Substitutions in an antibody Fv against RegX3

The target is the sensory transduction protein RegX3 from Bacillota, possibly a single domain of it: MKLNEEEKKIFEDFLSFLQLHPELKKWELSSEPVLSLPDLEIDPSQRLVRCNQKEVGLTAKEYSLLCLLTVNNGRVLTYSQIYEKVWGEALTINERGTIGYHVRNLRKKLYSADPHHPFIIESVREVGYRFQTTS

The starting Fv, with heavy chain (HC) and light chain (LC) each numbered sequentially: VH: QVQLVQSGAEVKKPGASVKVSCKASGYTFTDYPIHWVRQAPGQGLEWVGWIRPDRGYPFYAQKFRGRVTMTRDTSISTAYMELSRLRSDDTAVYYCARGERKEIPSLLAYWGRGTLVTVSS VL: QAVLTQPPSVSGAPGQRVTISCTGSSSYIDDVDYFHWYQQLPGTAPKLLIYGNNKRPSGVPDRFSGSKSGTSASLAITGLQAEDEADYYCQSRDLSHNTEVFGGGTQLTVL

Folding the sequences together gives this model.
Amino acid sequence: MKLNEEEKKIFEDFLSFLQLHPELKKWELSSEPVLSLPDLEIDPSQRLVRCNQKEVGLTAKEYSLLCLLTVNNGRVLTYSQIYEKVWGEALTINERGTIGYHVRNLRKKLYSADPHHPFIIESVREVGYRFQTTS
Amino acid sequence: QVQLVQSGAEVKKPGASVKVSCKASGYTFTDYPIHWVRQAPGQGLEWVGWIRPDRGYPFYAQKFRGRVTMTRDTSISTAYMELSRLRSDDTAVYYCARGERKEIPSLLAYWGRGTLVTVSS
Amino acid sequence: QAVLTQPPSVSGAPGQRVTISCTGSSSYIDDVDYFHWYQQLPGTAPKLLIYGNNKRPSGVPDRFSGSKSGTSASLAITGLQAEDEADYYCQSRDLSHNTEVFGGGTQLTVL
């Protein structure tokens, strides 16, 4: 999973803190820090995704894309931002096509788990992608 | 069996709102989405959106966002579609249809008879 | 957004075979899961005719059949009868926008 530098640092610090304080996990009674949105759960500690309570098997890139988009819910991320954060590289010749391939597969897996999921990974023409809930 | 009974025809003036109902029977209402599809006179089918009755989550076609609200009342197994700021080109028959969630997505196997909404000055 | 293109009209004589095409834009409907077809007789609600590309619900005659090839679908009607005169719509999902999409419809005339 790749985030901007500030988000990456915050996330890593939080995970490090949890590893040093295992007693905090016991207080939460089988619960780990989980990103929970309408019909979408992401558990970073287990690298687990559920859509409508069904586990969704994602590749490493699909998982990283989903995490990046969901932590930026409502914000448009550019092709360059997505590529750099997920692939860890500067721009390439075909970054847009590479991102599009993985987004297409991610959409199909989420649709297969719940065809009526109340969120969307939206293409923003000529700019990039945005995750949005439909409340 | 499965039945979707819609409210009667409506005549409205431009700028008003209309609320169409769709009462479901013959199945567990909260297990399936209700879609709304409209058809202007002499025109094709146009998808408006769906609502999941379990938690009341709606999803709207972009054309209707900001003007449509879909709700439900699970105690009477009824879905509603409200369209505001009506224009003459909103004149159409509005259908509700029960969707599928699992085996064959997007399937609209059961349709109401439609509700004619006429918008005229 | 995705577009499903159908011919505006088709015609055939009784007993003949007709086909109605439904062509999806390849940029949006790559690997479309399922196409469904609806028949709409004048003055009535649409009725499910074919689902899941090629399956017939109970009560639909076997002279109606559907197929899919990539992002395109086809409805075939053999042994054409006068009561088949109706409008026919294909439907699929636009995964990019998470929307249901109907074709523009095809008016079938029985000569």

All structures and effects described here come from structure prediction, and real binding may differ.

Design 1. LC N98->V, in CDR-L3, is predicted to impair binding severely. In the starting design the asparagine hydrogen-bonds to the backbone of target H117 and rests against target I120. Valine could offer a nonpolar surface, but its side chain cannot form a hydrogen bond, which may be the problem. The variant has no reliable modelled pose, so its contacts cannot be read.

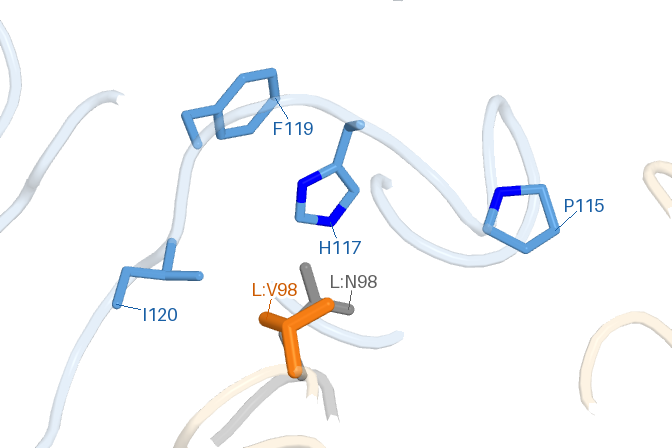
LC N98->V beside target P115, H117, F119 and I120, with the old side chain in gray, the new one in orange and target residues in blue. In every panel, a dashed line is a polar contact in that particular model; the description keeps to bonds found in a majority of the models.

Design 2. HC R101->L / LC N98->F is computed to be highly unfavorable. The first substitution removes the CDR-H3 charge that pairs with target D114, and the second puts a bulky ring where the amide meets the target backbone. Again the Fv cannot be placed with confidence. Either loss could be responsible, and the starting sequence remains the working design.

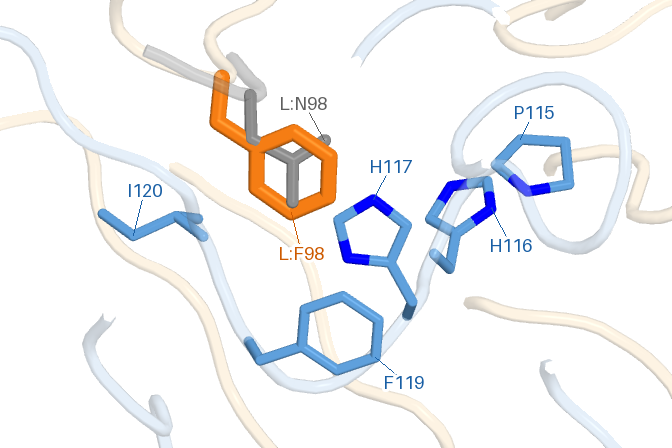
LC N98->F with target P115, H116, H117, F119 and I120.

Design 3. With HC W50->S / Y57->M, both in CDR-H2, predicted binding is greatly reduced. The tryptophan lies against target H116 and H117, and the tyrosine against target P38 and P118. No dependable complex emerges for the variant. Giving up both rings probably strips away much of the surface on which these target loops rest, though the two effects cannot be separated.

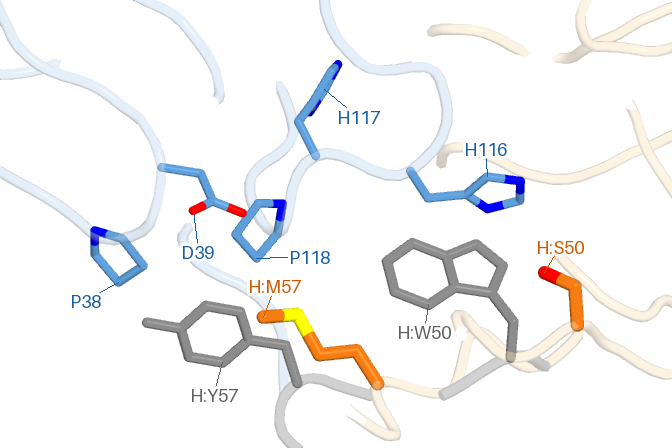
HC W50->S / Y57->M with target P38, D39, H116, H117 and P118.

Design 4. HC E100->T, in CDR-H3, is predicted to be deleterious. The glutamate only grazes target H116, whereas the threonine hydrogen-bonds to it through its own backbone. That looks like a gain, so the contacts do not explain the result. Glutamate stays.

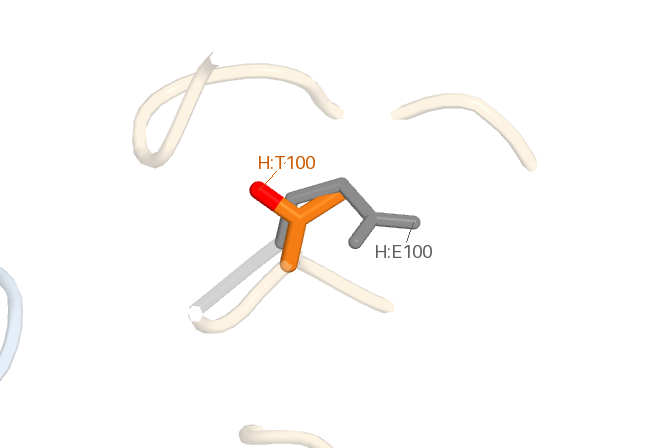
HC E100->T, with no target residue near enough to be drawn.

Design 5. HC R52->N / LC L95->Y is predicted to impair binding greatly. The CDR-H2 arginine forms salt bridges with target D39 and D114, and it lies against target H116 while hydrogen-bonding to that residue's backbone. The CDR-L3 leucine leans on target Y111. Asparagine is neutral and probably too short to span the acids, and tyrosine may crowd its neighbor. Without a trustworthy pose or separate variants, neither substitution can be singled out.

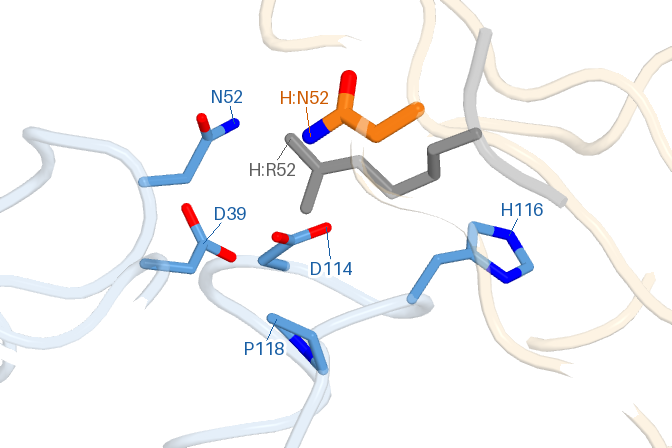
HC R52->N with target D39, N52, D114, H116 and P118.

Design 6. LC R93->H, in CDR-L3, is predicted to improve binding. Histidine keeps the packing against target Y111 and gives up the arginine's hydrogen bond to the backbone of target P115. Elsewhere, HC W50 now reaches target P118, LC D33 pairs with target K108, and LC N98 adds a hydrogen bond to the backbone of target F119. The compact ring may let the surrounding loops settle more closely. This becomes the working design.

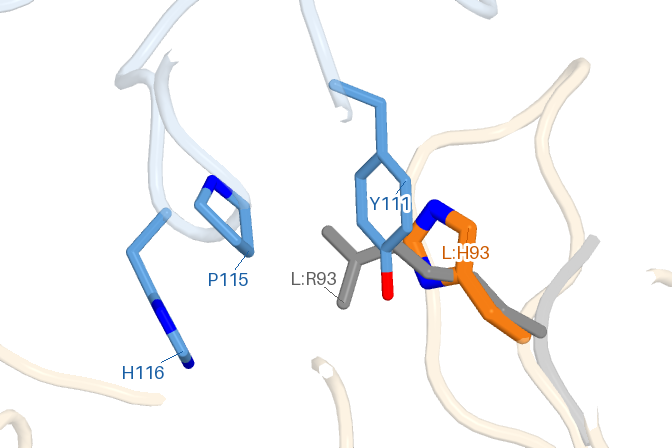
LC R93->H with target Y111, P115 and H116.

Design 7. LC D30->S, in CDR-L1, leaves predicted binding essentially unchanged. The aspartate forms a salt bridge with target R104 in the starting complex, but only brushes it in the working design. Serine makes no lasting contact. There is apparently little to lose here, and the substitution is not carried forward.

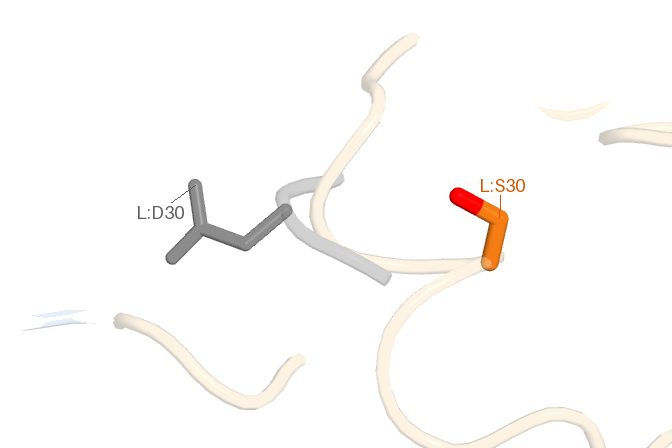
LC D30->S, with the old binder laid onto the new pose and no target residue near enough to be drawn.

Design 8. HC W50->Q / P105->I is computed to be unfavorable. Glutamine still touches target H116 and hydrogen-bonds to both its side chain and backbone, but it leaves target H117 and P118 without the tryptophan's cover. In CDR-H3, isoleucine only skims target Y111 and P115, where proline sits snugly. HC R52 also loses its hydrogen bond to the backbone of target H116, and HC S106 rearranges against target Y111. The new polar contacts seem not to repay the lost packing, though either site could carry the cost. Neither change is kept.

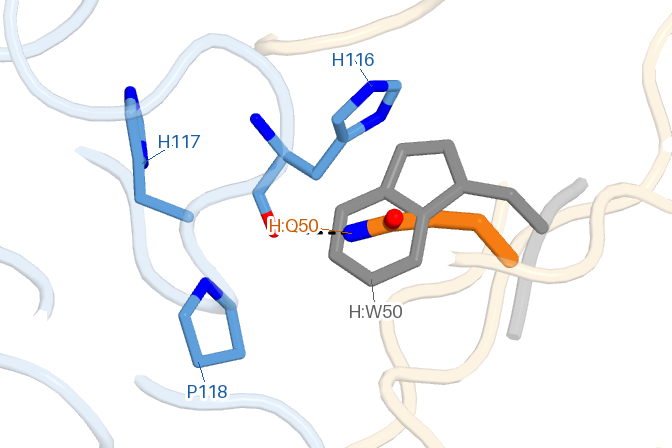
HC W50->Q with target H116, H117 and P118.

Design 9. HC R52->K is predicted to be beneficial. Lysine preserves the salt bridges with target D39 and D114, along with the packing and backbone hydrogen bond at target H116. The arginine's hydrogen bond to target N52 disappears, as does the pairing of LC D33 with target K108. A slimmer cation may fit between the acids more easily, but the contacts alone do not account for the gain. Lysine joins LC H93 in the working design.

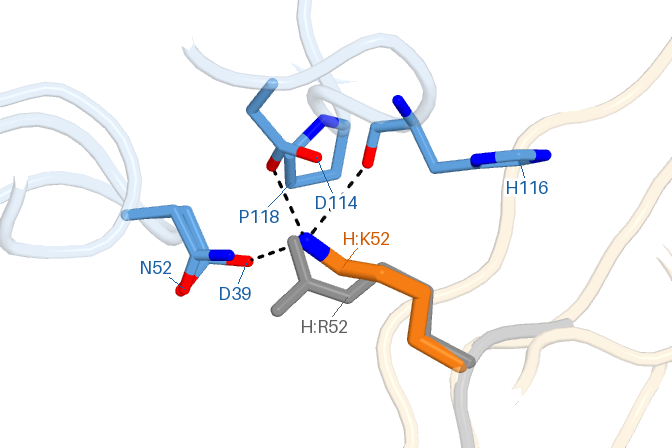
HC R52->K with target D39, N52, D114, H116 and P118.

Design 10. With HC S106->P / LC T99->S, predicted binding is improved. In CDR-H3, the serine's hydrogen bond to target Y111 gives way to proline packing against target P115 and H116. HC I104 takes over from HC P105 against target Y111 and P115, while HC R55 loses its salt bridge with target D39. Proline plausibly holds the loop in a shape that suits this ring-rich patch. LC position 99, in CDR-L3, has no persistent target contact before or after, although an indirect contribution cannot be excluded. Both substitutions are carried forward.

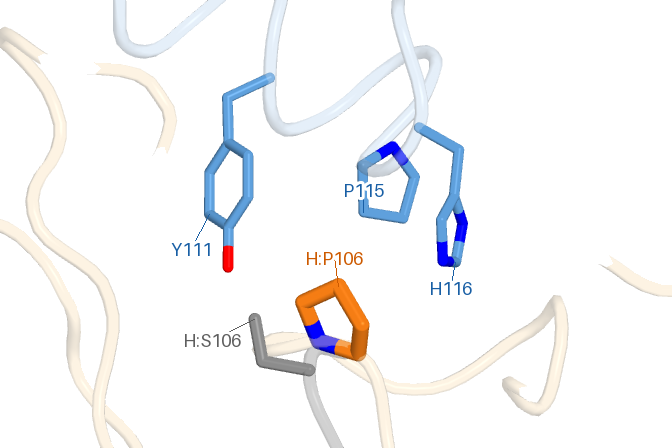
HC S106->P with target Y111, P115 and H116.

Design 11. LC N98->D is predicted to be strongly deleterious. Asparagine hydrogen-bonds to the backbone of target H117 and F119 and lies against target H117 and I120. Aspartate keeps only target H117, now bonding to its side chain, and HC F59 loses contact with target P118. The two residues are nearly the same shape, so the likely cause is chemical: an amide can donate hydrogen bonds to backbone carbonyls, whereas a carboxylate cannot and is costly to bury.

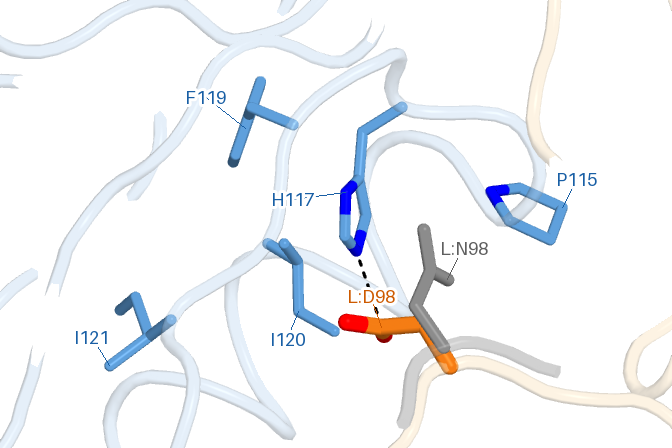
LC N98->D with target P115, H117, F119, I120 and I121.

Design 12. HC Y57->R sharply reduces predicted binding. Tyrosine lies across target P38, D39 and P118. Arginine still touches both prolines and adds a salt bridge with target D39, so the contacts give no obvious reason for so large a drop. Perhaps a flat ring fits the prolines better, and a second cation adds little where HC K52 already pairs with the acid. Tyrosine is retained.

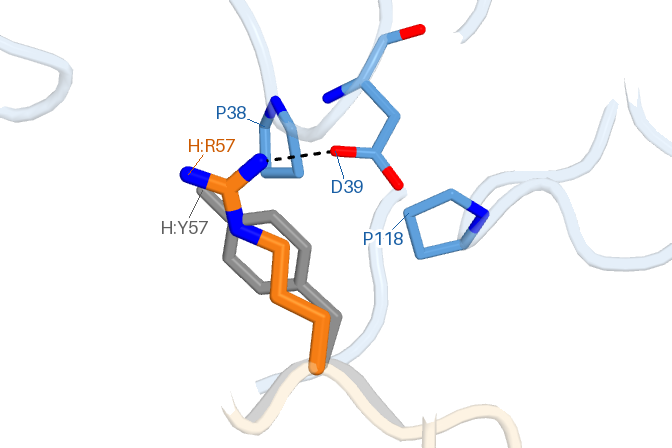
HC Y57->R with target P38, D39 and P118.

Design 13. HC E100->L / LC H93->R is predicted to impair binding. Leucine loses the glutamate's faint touch on target H116. The restored arginine regains its hydrogen bond to the backbone of target P115 and stays against target Y111, which HC P105 and LC V32 now also meet. However, HC I104 comes away from target Y111 and P115, and HC P106 from target P115. Designs 4 and 6 suggest that either substitution could contribute, and the working design takes neither.

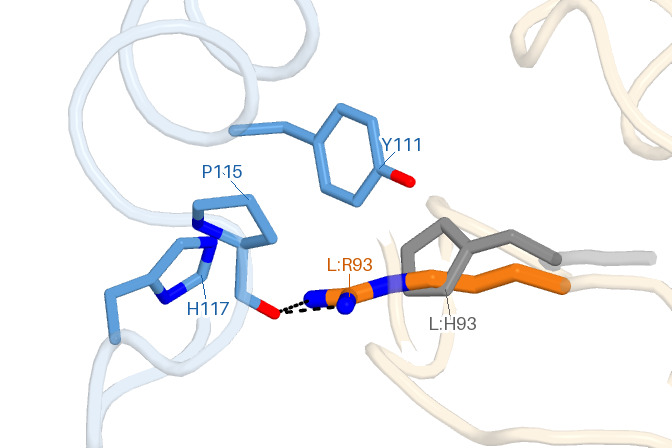
LC H93->R with target Y111, P115 and H117.

Design 14. HC K52->R, a return to the starting residue, is computed to be unfavorable. Both side chains make the same kinds of contact with target D39, D114 and H116, which leaves the difference unexplained. The result does agree with design 9, showing that the modelled preference for lysine survives the change in CDR-H3.

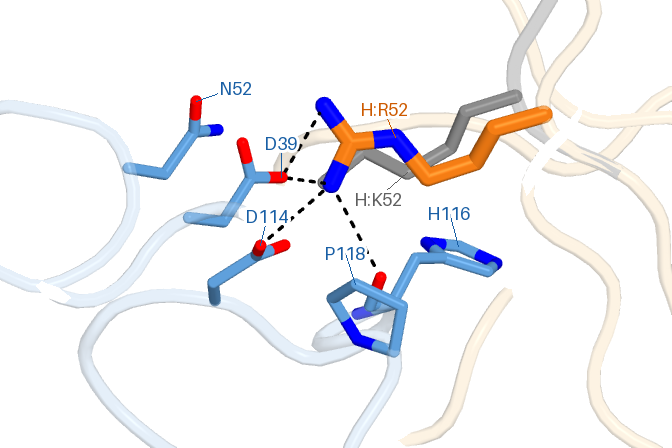
HC K52->R with target D39, N52, D114, H116 and P118.

The best overall is design 10, which carries HC R52->K / S106->P and LC R93->H / T99->S and is predicted to bind far better than the start: VH: QVQLVQSGAEVKKPGASVKVSCKASGYTFTDYPIHWVRQAPGQGLEWVGWIKPDRGYPFYAQKFRGRVTMTRDTSISTAYMELSRLRSDDTAVYYCARGERKEIPPLLAYWGRGTLVTVSS VL: QAVLTQPPSVSGAPGQRVTISCTGSSSYIDDVDYFHWYQQLPGTAPKLLIYGNNKRPSGVPDRFSGSKSGTSASLAITGLQAEDEADYYCQSHDLSHNSEVFGGGTQLTVL

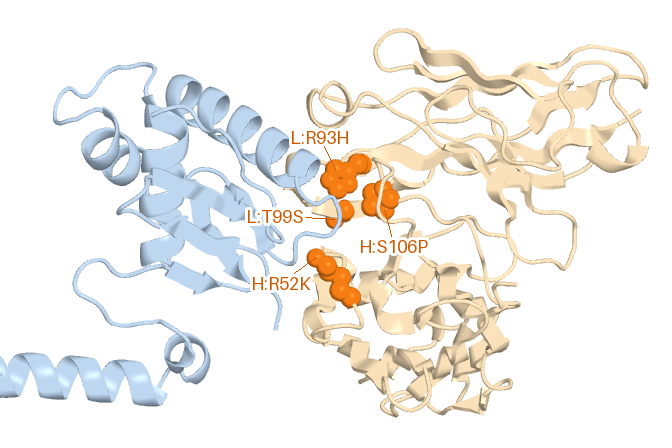
The whole final complex, with the target in pale blue, the binder in pale orange and the side chains that differ from the start as orange spheres.

The predictions favor a binder that encloses the target loop from D114 to P118, together with nearby target Y111 and I120. Rings do much of the packing: HC P33, H35 and W50 surround target H116, HC Y57 covers target P38 and P118, and HC F59 meets target P118 and I120. The patch at target Y111 and P115 suits compact or nonpolar side chains, namely LC H93 and L95 and HC I104 and P106, although the proline is tested only alongside LC S99.

Among polar contacts, the predictions favor a cation at HC 52 between target D39 and D114, with lysine ahead of arginine, and asparagine at LC 98 to bond with the target backbone. LC D31 supplies an acid beside target R104 and K108, while LC D30 appears dispensable. The changes to avoid are replacing the LC N98 amide, exchanging the CDR-H2 aromatics for smaller or more flexible side chains and, for unclear reasons, altering HC E100. An added hydrogen bond or salt bridge does not by itself improve predicted binding to this target.